Q: A methionine sits among the charged and polar side chains on the helices of this site. What protein does it belong to, and what is the binder?

A: The target is a glyoxalase from Lishizhenia, possibly a single domain of it, and the binder is a nanobody. Every structure and binding effect here is calculated, with nothing measured.

Q: The target sequence is: MTNDEHLLALRTFEADIKANKSEVEEFQHRVLRPVLKHLNEKLLALIAQETHFQLLLKKSLPAKEKELELRNFIKKNKHFKFTSIGLTCALFTTEEFEFYLAHKKDLDKRISQMVEERVVSQF

The starting nanobody is: EVQLVESGGGLVQAGGSLRLSCAASGSISSSYEMGWYRQAPGKQRVVVASIYRDGDTDYSNSVKGRFTISRDNAKNTVYLQMNSLKPEDTAVYYCWLWDSIDPDYWGQGTQVTVSS

In silico complex, binder last:
């Protein structure tokens, strides 16, 4: 089994991809979704070990206000952002990584946003 | 569980306008991508437009300049303003939502019929 075949075998989710999506949006659903699902527990553990994040979770705040503070913390946390992008890209096949490099700015933004949603929805 | 309820479909003459609405119920405050697909008789369901939580949009080429998608995150509602309607736009329109975690959610669909 090739390295790319091993990476594809880690993916347990397959999105229902419809015709007429842009190439980047198709990649988001075909590649980013199953990769981030595979990384879910590691991404949560990575942010949860940070002291300032732990302190935010302990605050007695209304749910909506807490969500806003969590989103702001994640957006400002450049180390978590770039670590998350690196973890995600490490699981791309060779062809997927070439596509990623050709669309890097847009895909970095999408990865960061999808990771933010994962953290906010699960804490 | 998320439930999607569409409204605003109907019969309209070519050149006319309709506005579709789709309200999401349940715990969907973190919805990431919402949108509209359509399925004409005998054809596959295809994307019309999508919108992200930050307001970024994507449109199929056949509707660019005529249709506008928007969302109200506080109400978990997505809208499709359809202007300059053509008979080719006749289809069942489906609301669609994805929260970046779970599988996709689909509405039951609303019929749009454009007469010449």
């Amino acid at each position: 089994m090739t390295n790319d075949e091993h990476l594809l075998a880690l993916r347990t989710f397959e999105a229902d991809i419809k015709a007429n999506k842009s190439e980047v949006e198709e990649f988001q659903h075909r590649v980013l979704r199953p990769v981030l699902k595979h990384l879910n527990e590691k991404l949560l553990a990575l942010i949860a070990q940070e002291t300032h994040f732990q302190l935010l979770l302990k605050k007695s705040l209304p749910a909506k206000e807490k969500e806003l503070e969590l989103r702001n913390f994640i957006k400002k946390n450049k180390h978590f952002k770039f670590t998350s992008i690196g973890l995600t890209c490490a699981l791309f096949t060779t062809e997927e990584f070439e596509f990623y490099l050709a669309h890097k700015k847009d895909l970095d933004k999408r990865i960061s946003q999808m990771v933010e949603e994962r953290v906010v929805s699960q804490f | 569980e998320v439930q999607l309820v569409e409204s605003g479909g109907g019969l309209v003459q070519a050149g006319g306008s309709l506005r579709l609405s789709c309200a999401a119920s349940g715990s969907i405050s973190s919805s990431y991508e919402m949108g509209w697909y359509r399925q004409a008789p005998g054809k596959q369901r295809v994307v019309v437009a999508s919108i992200y939580r930050d307001g970024d949009t994507d449109y199929s080429n056949s509707v660019k300049g005529r249709f506008t998608i928007s969302r109200d995150n506080a109400k978990n509602t997505v809208y499709l303003q359809m202007n300059s309607l053509k008979p080719e736009d006749t289809a069942v329109y489906y609301c669609w939502l994805w929260d970046s975690i779970d599988p996709d959610y689909w509405g039951q669909g609303t019929q749009v019929t454009v007469s010449s």

How do the two meet?

A: All three binding loops, CDR1 to CDR3, take part, along with some framework. Binder Tyr32 and Trp98 lie against that methionine, the target's Met114. Numbering is sequential along each chain, with no antibody scheme. Each round changes the binder, building on the best design so far, and is compared with that design.

Q: The first round puts phenylalanine in place of Tyr32 in CDR1 and leucine in place of Ile101 in CDR3. What happens?

A: Computed binding goes up, and both changes are kept. Phe32 gives up a hydrogen bond to target Gln113 but still rests against Gln113, Met114 and Glu117, and adds Arg110. Leu101 retains target Arg118 and reaches Gln122. Broader nonpolar contact may be the reason, though neither change is tested alone.

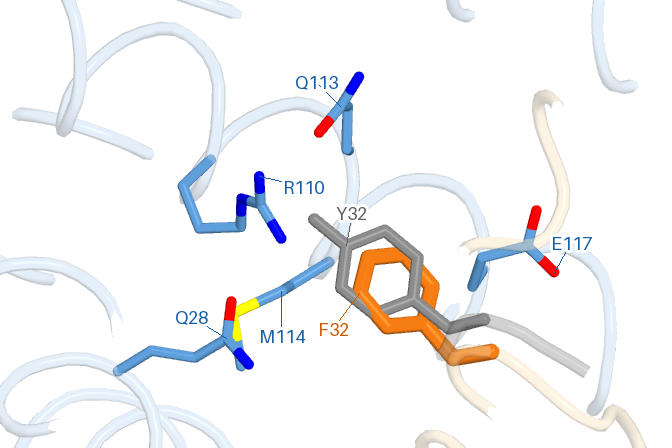
Phenylalanine in place of Tyr32 near target Arg110, Gln113, Met114 and Glu117, with the old side chain gray, the new one orange and the target's residues blue. In every panel, a dashed line is a polar contact in that particular model; a bond that most other predictions lack is treated as absent in the text.

Q: What about asparagine in place of Ser30 and glutamine in place of Glu33 in CDR1, phenylalanine in place of Asp58 in CDR2, and glycine in place of Ser100 in CDR3?

A: The predicted effect is positive, so all four carry forward. Glu33 and Asp58 both sit near the target's negative Glu25. Now Gln33 hydrogen-bonds to target Glu25 and Gln28, and Phe58 leans on Glu25. Relief of that repulsion plausibly outweighs the hydrogen bonds lost from Ser30 to target Glu117 and from Ser100 to Arg118 and Ser121.

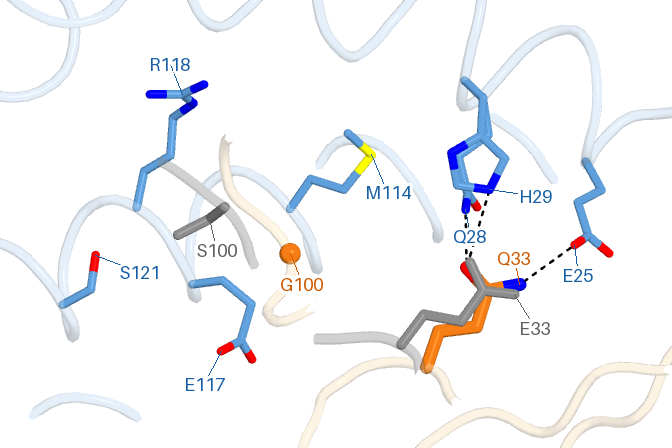
Glutamine in place of Glu33 and glycine in place of Ser100, with target Glu25, Gln28, Glu117 and Ser121.

Q: And phenylalanine in place of Ser31 in CDR1, with lysine in place of Arg53 in CDR2?

A: The pair is predicted to impair binding and is dropped. Position 31 has no lasting contact either way. Lys53, like arginine, forms a salt bridge with target Glu117 while sitting near the positive Arg71. Elsewhere, binder Asp102 loses its packing against target Lys37 and its salt bridge to Arg118, which may account for the decline.

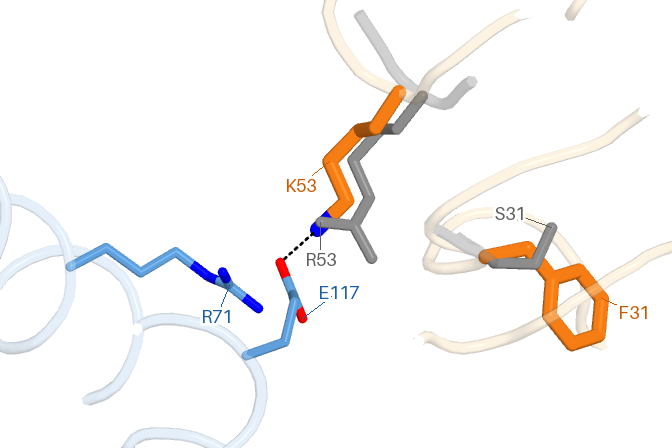
Lysine in place of Arg53 and phenylalanine in place of Ser31, with target Arg71 and Glu117.

Q: Suppose lysine in place of Arg53 comes with isoleucine in place of Thr57, also in CDR2?

A: Computed binding goes down, and neither stays. Here Lys53 misses the salt bridge to target Glu117 yet remains near Arg71, apparently keeping the repulsion without the attraction. Binder Asn30 picks up a hydrogen bond to Glu117, while position 57 stays off the target.

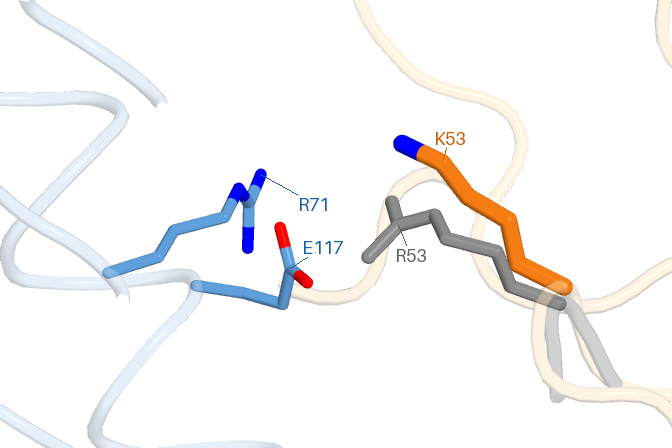
Lysine in place of Arg53, beside target Arg71 and Glu117.

Q: What follows from glutamate in place of both Phe58 and Leu101, plus tryptophan in place of Asp102 and asparagine in place of Asp104 in CDR3?

A: The predicted effect is strongly negative, and the set is discarded. No reliable complex emerges, so only the old contacts offer clues. Asp102 pairs with target Lys37 and Arg118, and Asp104 with Arg33. The changes remove those charges and introduce acids where Phe58 meets target Glu25 and Leu101 meets Glu117, which could add repulsion.

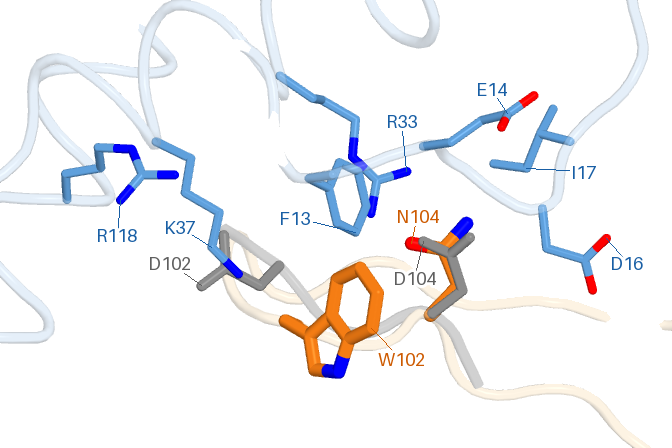
Tryptophan in place of Asp102 and asparagine in place of Asp104, laid onto the earlier design's pose near target Arg33, Lys37 and Arg118.

Q: How about valine in place of Met34 in CDR1, together with lysine in place of Arg53?

A: Computed binding goes down, so both are set aside. Position 34 makes no stable contact before or after, and Lys53 keeps arginine's neighbours, target Glu117 and Arg71. The contacts don't explain the loss. Lysine's presence in each of these three setbacks makes it suspect, but it always has company.

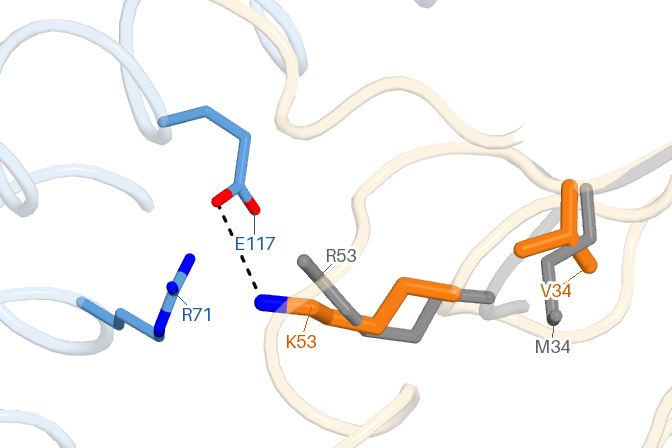
Lysine in place of Arg53 and valine in place of Met34, with target Arg71 and Glu117.

Q: Then glutamate in place of Gln33, proline in place of Arg53, isoleucine in place of Thr57 and, in CDR3, asparagine in place of Pro103?

A: Computed binding is essentially unchanged, and the best design so far stands. Glu33 trades hydrogen bonds to target Glu25 and Gln28 for one to His29 and a salt bridge to Lys21, while its charge again faces Glu25. Pro53 sheds both the attraction to target Glu117 and the repulsion from Arg71. Positions 57 and 103 contribute little contact. Gains and losses may cancel.

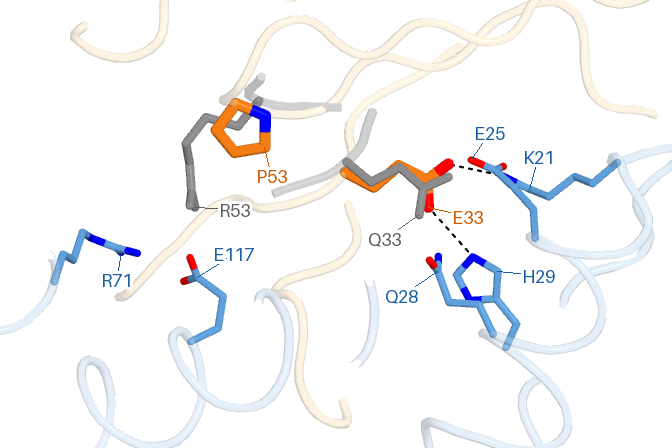
Glutamate in place of Gln33 and proline in place of Arg53, with target Lys21, Glu25, Arg71 and Glu117.

Q: What does serine in place of Asn30 do, along with asparagine in place of Pro103?

A: These are predicted to improve binding, and both are adopted. The restored Ser30 just grazes target Glu67, and Asn103 brushes target Arg33 as proline does. Binder Asp102 even loses a backbone hydrogen bond to Arg33, so the contacts leave the gain unexplained.

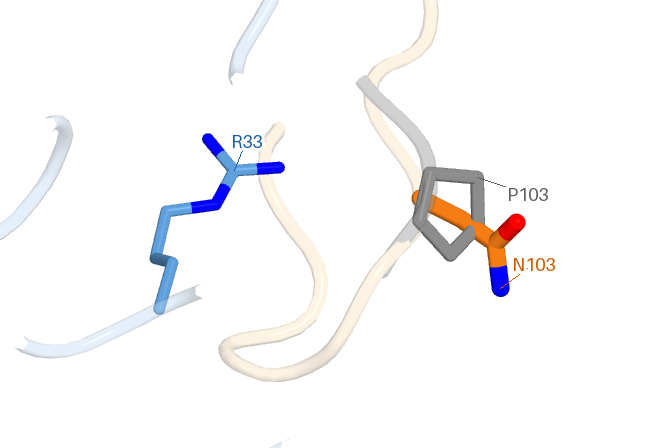
Asparagine in place of Pro103, beside target Arg33.

Q: Consider tryptophan in place of Ser30, proline in place of Asp104 and, in CDR2, arginine in place of Ser50 and tryptophan in place of Tyr52.

A: Computed binding goes down steeply, and none is kept. The binder's placement becomes uncertain. Beforehand, Ser50 hydrogen-bonds to target Glu25, Tyr52 to Gln28 and Arg110, and Asp104 pairs with Arg33. Bulkier residues may crowd that polar network, while proline cannot form the salt bridge.

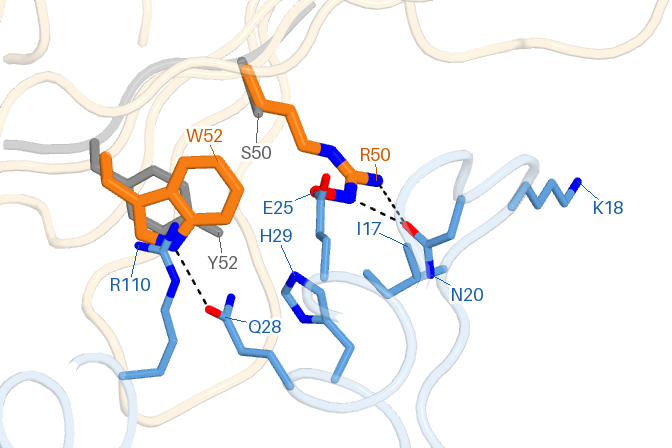
Tryptophan in place of Tyr52 and arginine in place of Ser50, with target Glu25, Gln28 and Arg110.

Q: What of glycine in place of Asp56 and leucine in place of Phe58 in CDR2, with arginine in place of Asp99 and asparagine in place of Leu101 in CDR3?

A: The predicted effect is negative, so they are left behind. Gly56 forfeits a salt bridge to target Lys109. Leucine's packing against target Glu117, Arg118, Ser121 and Gln122 shrinks to glancing contacts with Asn101. Either loss could matter. Position 58 shifts from target Lys21 and Ser22 to Glu25, and position 99 only skims Glu117 with either charge.

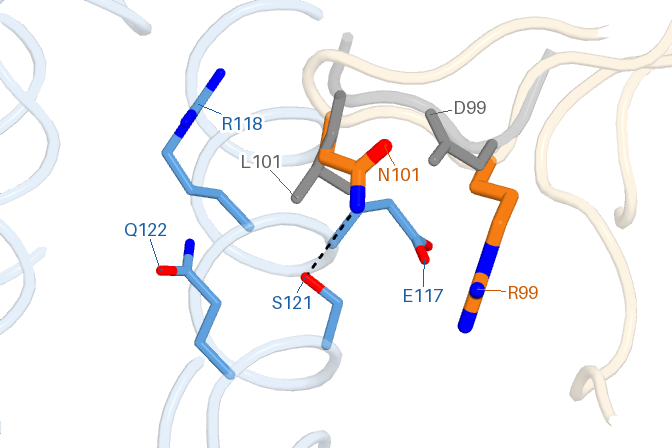
Asparagine in place of Leu101 and arginine in place of Asp99, with target Glu117, Arg118, Ser121 and Gln122.

Q: And phenylalanine in place of Ser31, now with valine in place of Leu101?

A: Computed binding goes up, making this the best design so far. Phe31, like serine, has no persistent target contact. The shorter Val101 holds target Glu117 and Arg118 but releases Ser121 and Gln122, while framework Val47 gains a backbone-to-backbone hydrogen bond with target Lys18. A compact nonpolar residue may let the binder settle better, though the credit can't be divided.

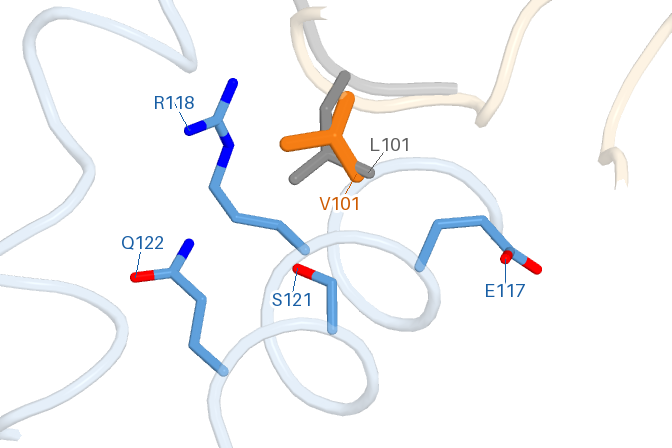
Valine in place of Leu101, with target Glu117, Arg118, Ser121 and Gln122.

Q: How does glutamine in place of Asp54 in CDR2 fare with arginine in place of Gly100?

A: They are predicted to impair binding severely and are rejected. Gln54 loses aspartate's salt bridge to target Lys109 and hydrogen bond to Gln113. Where glycine hardly meets the target, Arg100 forms salt bridges with Glu67 and Glu117, but it also approaches Arg71, and binder Val101 slips off Glu117. The new pairings evidently fail to compensate.

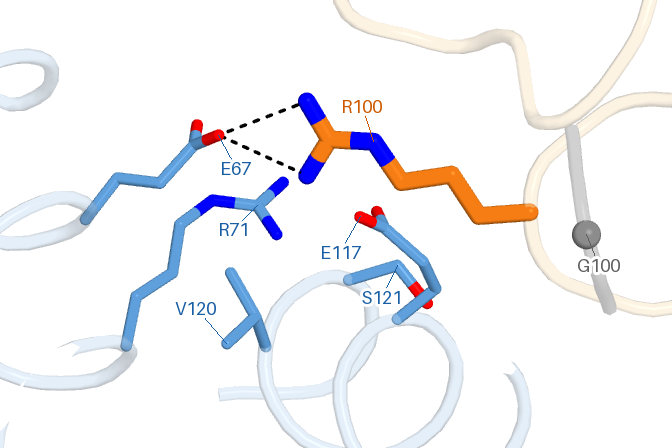
Arginine in place of Gly100, among target Glu67, Arg71, Glu117 and Ser121.

Q: What about phenylalanine in place of Arg53 and alanine in place of Asp104?

A: The effect on predicted binding is negative, and both are dropped. Phe53 rests on target Gln113, leaving Glu117 and Arg71, while Ala104 loses the salt bridge to target Arg33. Since the round with proline at 53 comes out level, the missing aspartate seems the likelier cause.

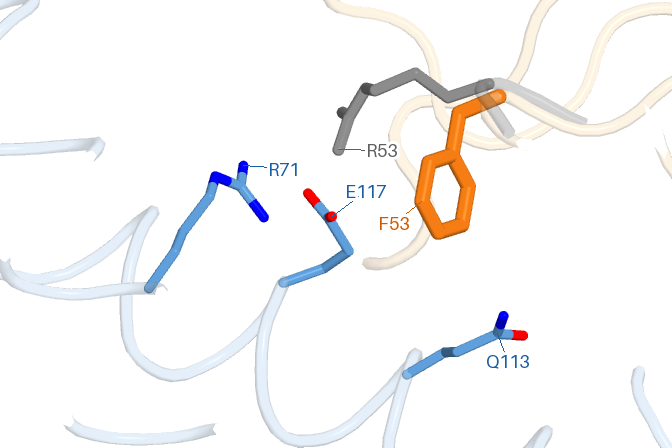
Phenylalanine in place of Arg53, with target Arg71, Gln113 and Glu117.

Q: And tryptophan in place of Phe58 with serine in place of Asp104?

A: Computed binding goes down, so neither is retained. Trp58 covers target Glu23 and Glu25 just as phenylalanine does, whereas Ser104 loses hold of target Arg33. That again suggests the salt bridge matters, although the larger ring could carry its own cost.

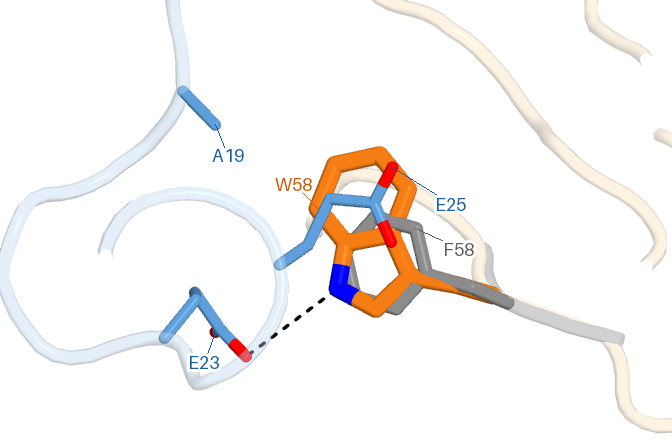
Tryptophan in place of Phe58, near target Ala19, Glu23 and Glu25.

Q: What happens with lysine in place of Ser50 and arginine in place of Phe58?

A: This is predicted to impair binding, and the best design so far holds. Both form salt bridges with target Glu25, replacing serine's hydrogen bond and the ring's packing. However, Arg58 nears the target's positive Arg110, binder Gln33 loses its bond to Glu25, and framework Gln44 and Val47 let go of target Lys18. Long charged side chains seem to disturb more than they add here.

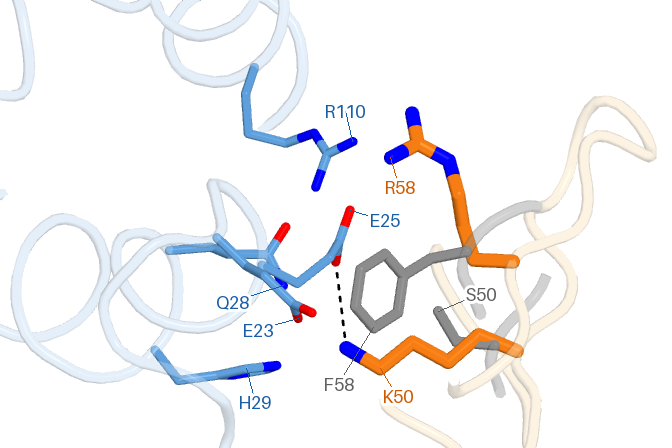
Arginine in place of Phe58 and lysine in place of Ser50, with target Glu25, His29 and Arg110.

Q: Take leucine in place of Ser50, asparagine in place of Gly100, and threonine in place of both Val101 and Asp102.

A: Computed binding goes down sharply, and all four are discarded. There is no trustworthy model of the complex to inspect. Leucine cannot reproduce serine's hydrogen bond to target Glu25, and threonine cannot replace aspartate's salt bridge to Arg118. Positions 100 and 101 also turn more polar beside target Glu117. Any of these could contribute.

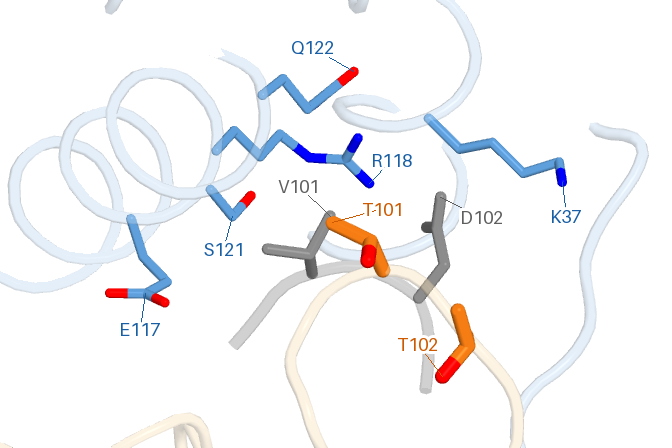
Threonine in place of both Val101 and Asp102, with target Lys37, Glu117 and Arg118.

Q: What about asparagine in place of Phe32 and phenylalanine in place of Tyr52?

A: The predicted effect is large and negative, so neither stays. Asn32 hydrogen-bonds to target Glu117 but abandons the ring's contacts with Arg110 and Gln113. Phe52 still lies against target Arg110, yet without the hydroxyl it loses hydrogen bonds to Glu25, Gln28 and Arg110. Position 32 probably needs its ring, and position 52 may need its hydroxyl.

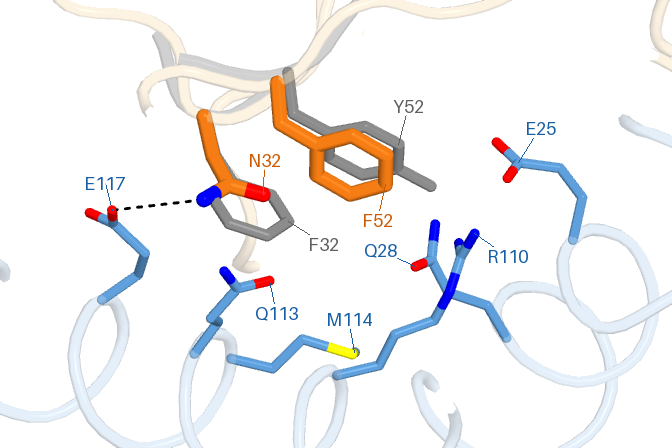
Phenylalanine in place of Tyr52 and asparagine in place of Phe32, with target Glu25, Gln28, Arg110 and Gln113.

Q: Within CDR3, what do glutamate in place of Trp98 and histidine in place of Val101 do?

A: They are predicted to impair binding greatly and are not kept. Tryptophan spans target His29, Arg33 and Met114, whereas Glu98 reaches only Arg33, albeit with a salt bridge. His101 moves from target Glu117 and Arg118 to Ser121 and Gln122. Binder Gln33 and Ser50 lose their hydrogen bonds too, suggesting that the large ring supports the surrounding fit.

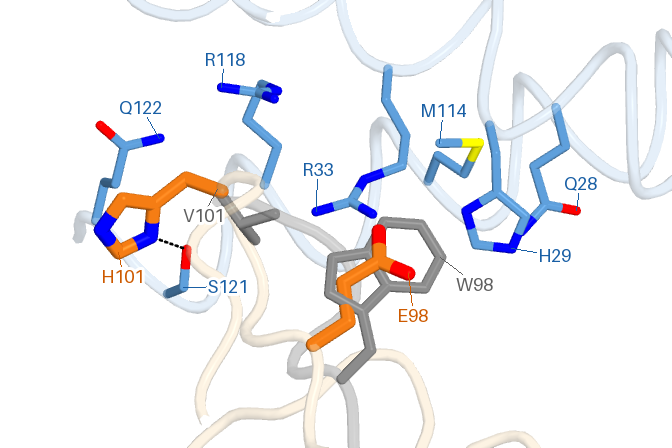
Glutamate in place of Trp98 and histidine in place of Val101, with target His29, Arg33, Met114 and Ser121.

Q: And phenylalanine in place of Trp98 with arginine in place of Gly100?

A: Computed binding goes down a long way, and both are rejected. Phe98 keeps target Arg33 but loses His29 and Met114. Arg100 again pairs with target Glu67 and Glu117 near Arg71, and binder Val101 again leaves Glu117. Both the smaller ring and the bulk at 100 may be costly.

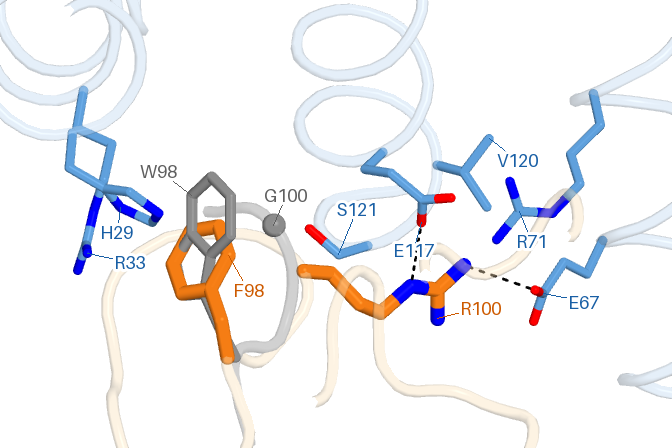
Phenylalanine in place of Trp98 and arginine in place of Gly100, with target His29, Arg33, Glu67 and Glu117.

Q: Which design is best overall?

A: The one from the round pairing Phe31 with Val101. It also carries Phe32, Gln33, Phe58, Gly100 and Asn103. Its computed binding is far better than the starting design's, and its interface is modelled with confidence.

Its sequence is: EVQLVESGGGLVQAGGSLRLSCAASGSISSFFQMGWYRQAPGKQRVVVASIYRDGDTFYSNSVKGRFTISRDNAKNTVYLQMNSLKPEDTAVYYCWLWDGVDNDYWGQGTQVTVSS

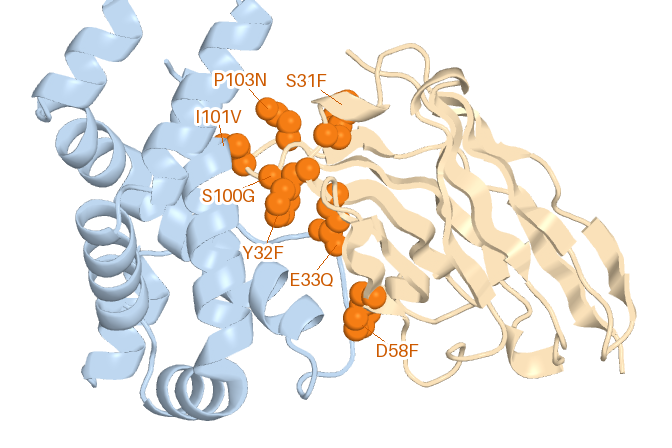
The whole final complex, with the target pale blue, the binder pale orange and side chains that differ from the start as orange spheres.

Q: So what does this target want from a binder?

A: Changes always come in groups, so each preference is an inference. The predictions favor tryptophan at binder position 98 across target His29, Arg33 and Met114, phenylalanine at 32 against Arg110, Gln113 and Glu117, and a compact nonpolar residue at 101 against Glu117 and Arg118.

Around target Glu25, they favor neutral binder residues: Gln33, Ser50 and Tyr52 for hydrogen bonds, and Phe58 for packing. The target's positive residues are best met by binder aspartates, with 54 and 56 at Lys109, 102 at Arg118 and 104 at Arg33. The framework adds contacts with the target's loop from Ile17 to Ala19.

The predictions argue against removing those aspartates, shrinking the rings at 32 and 98, enlarging Ser50 or Gly100, and putting lysine at 53 or a polar residue at 101. A new salt bridge is a poor bargain when it displaces packing and hydrogen bonds already in place.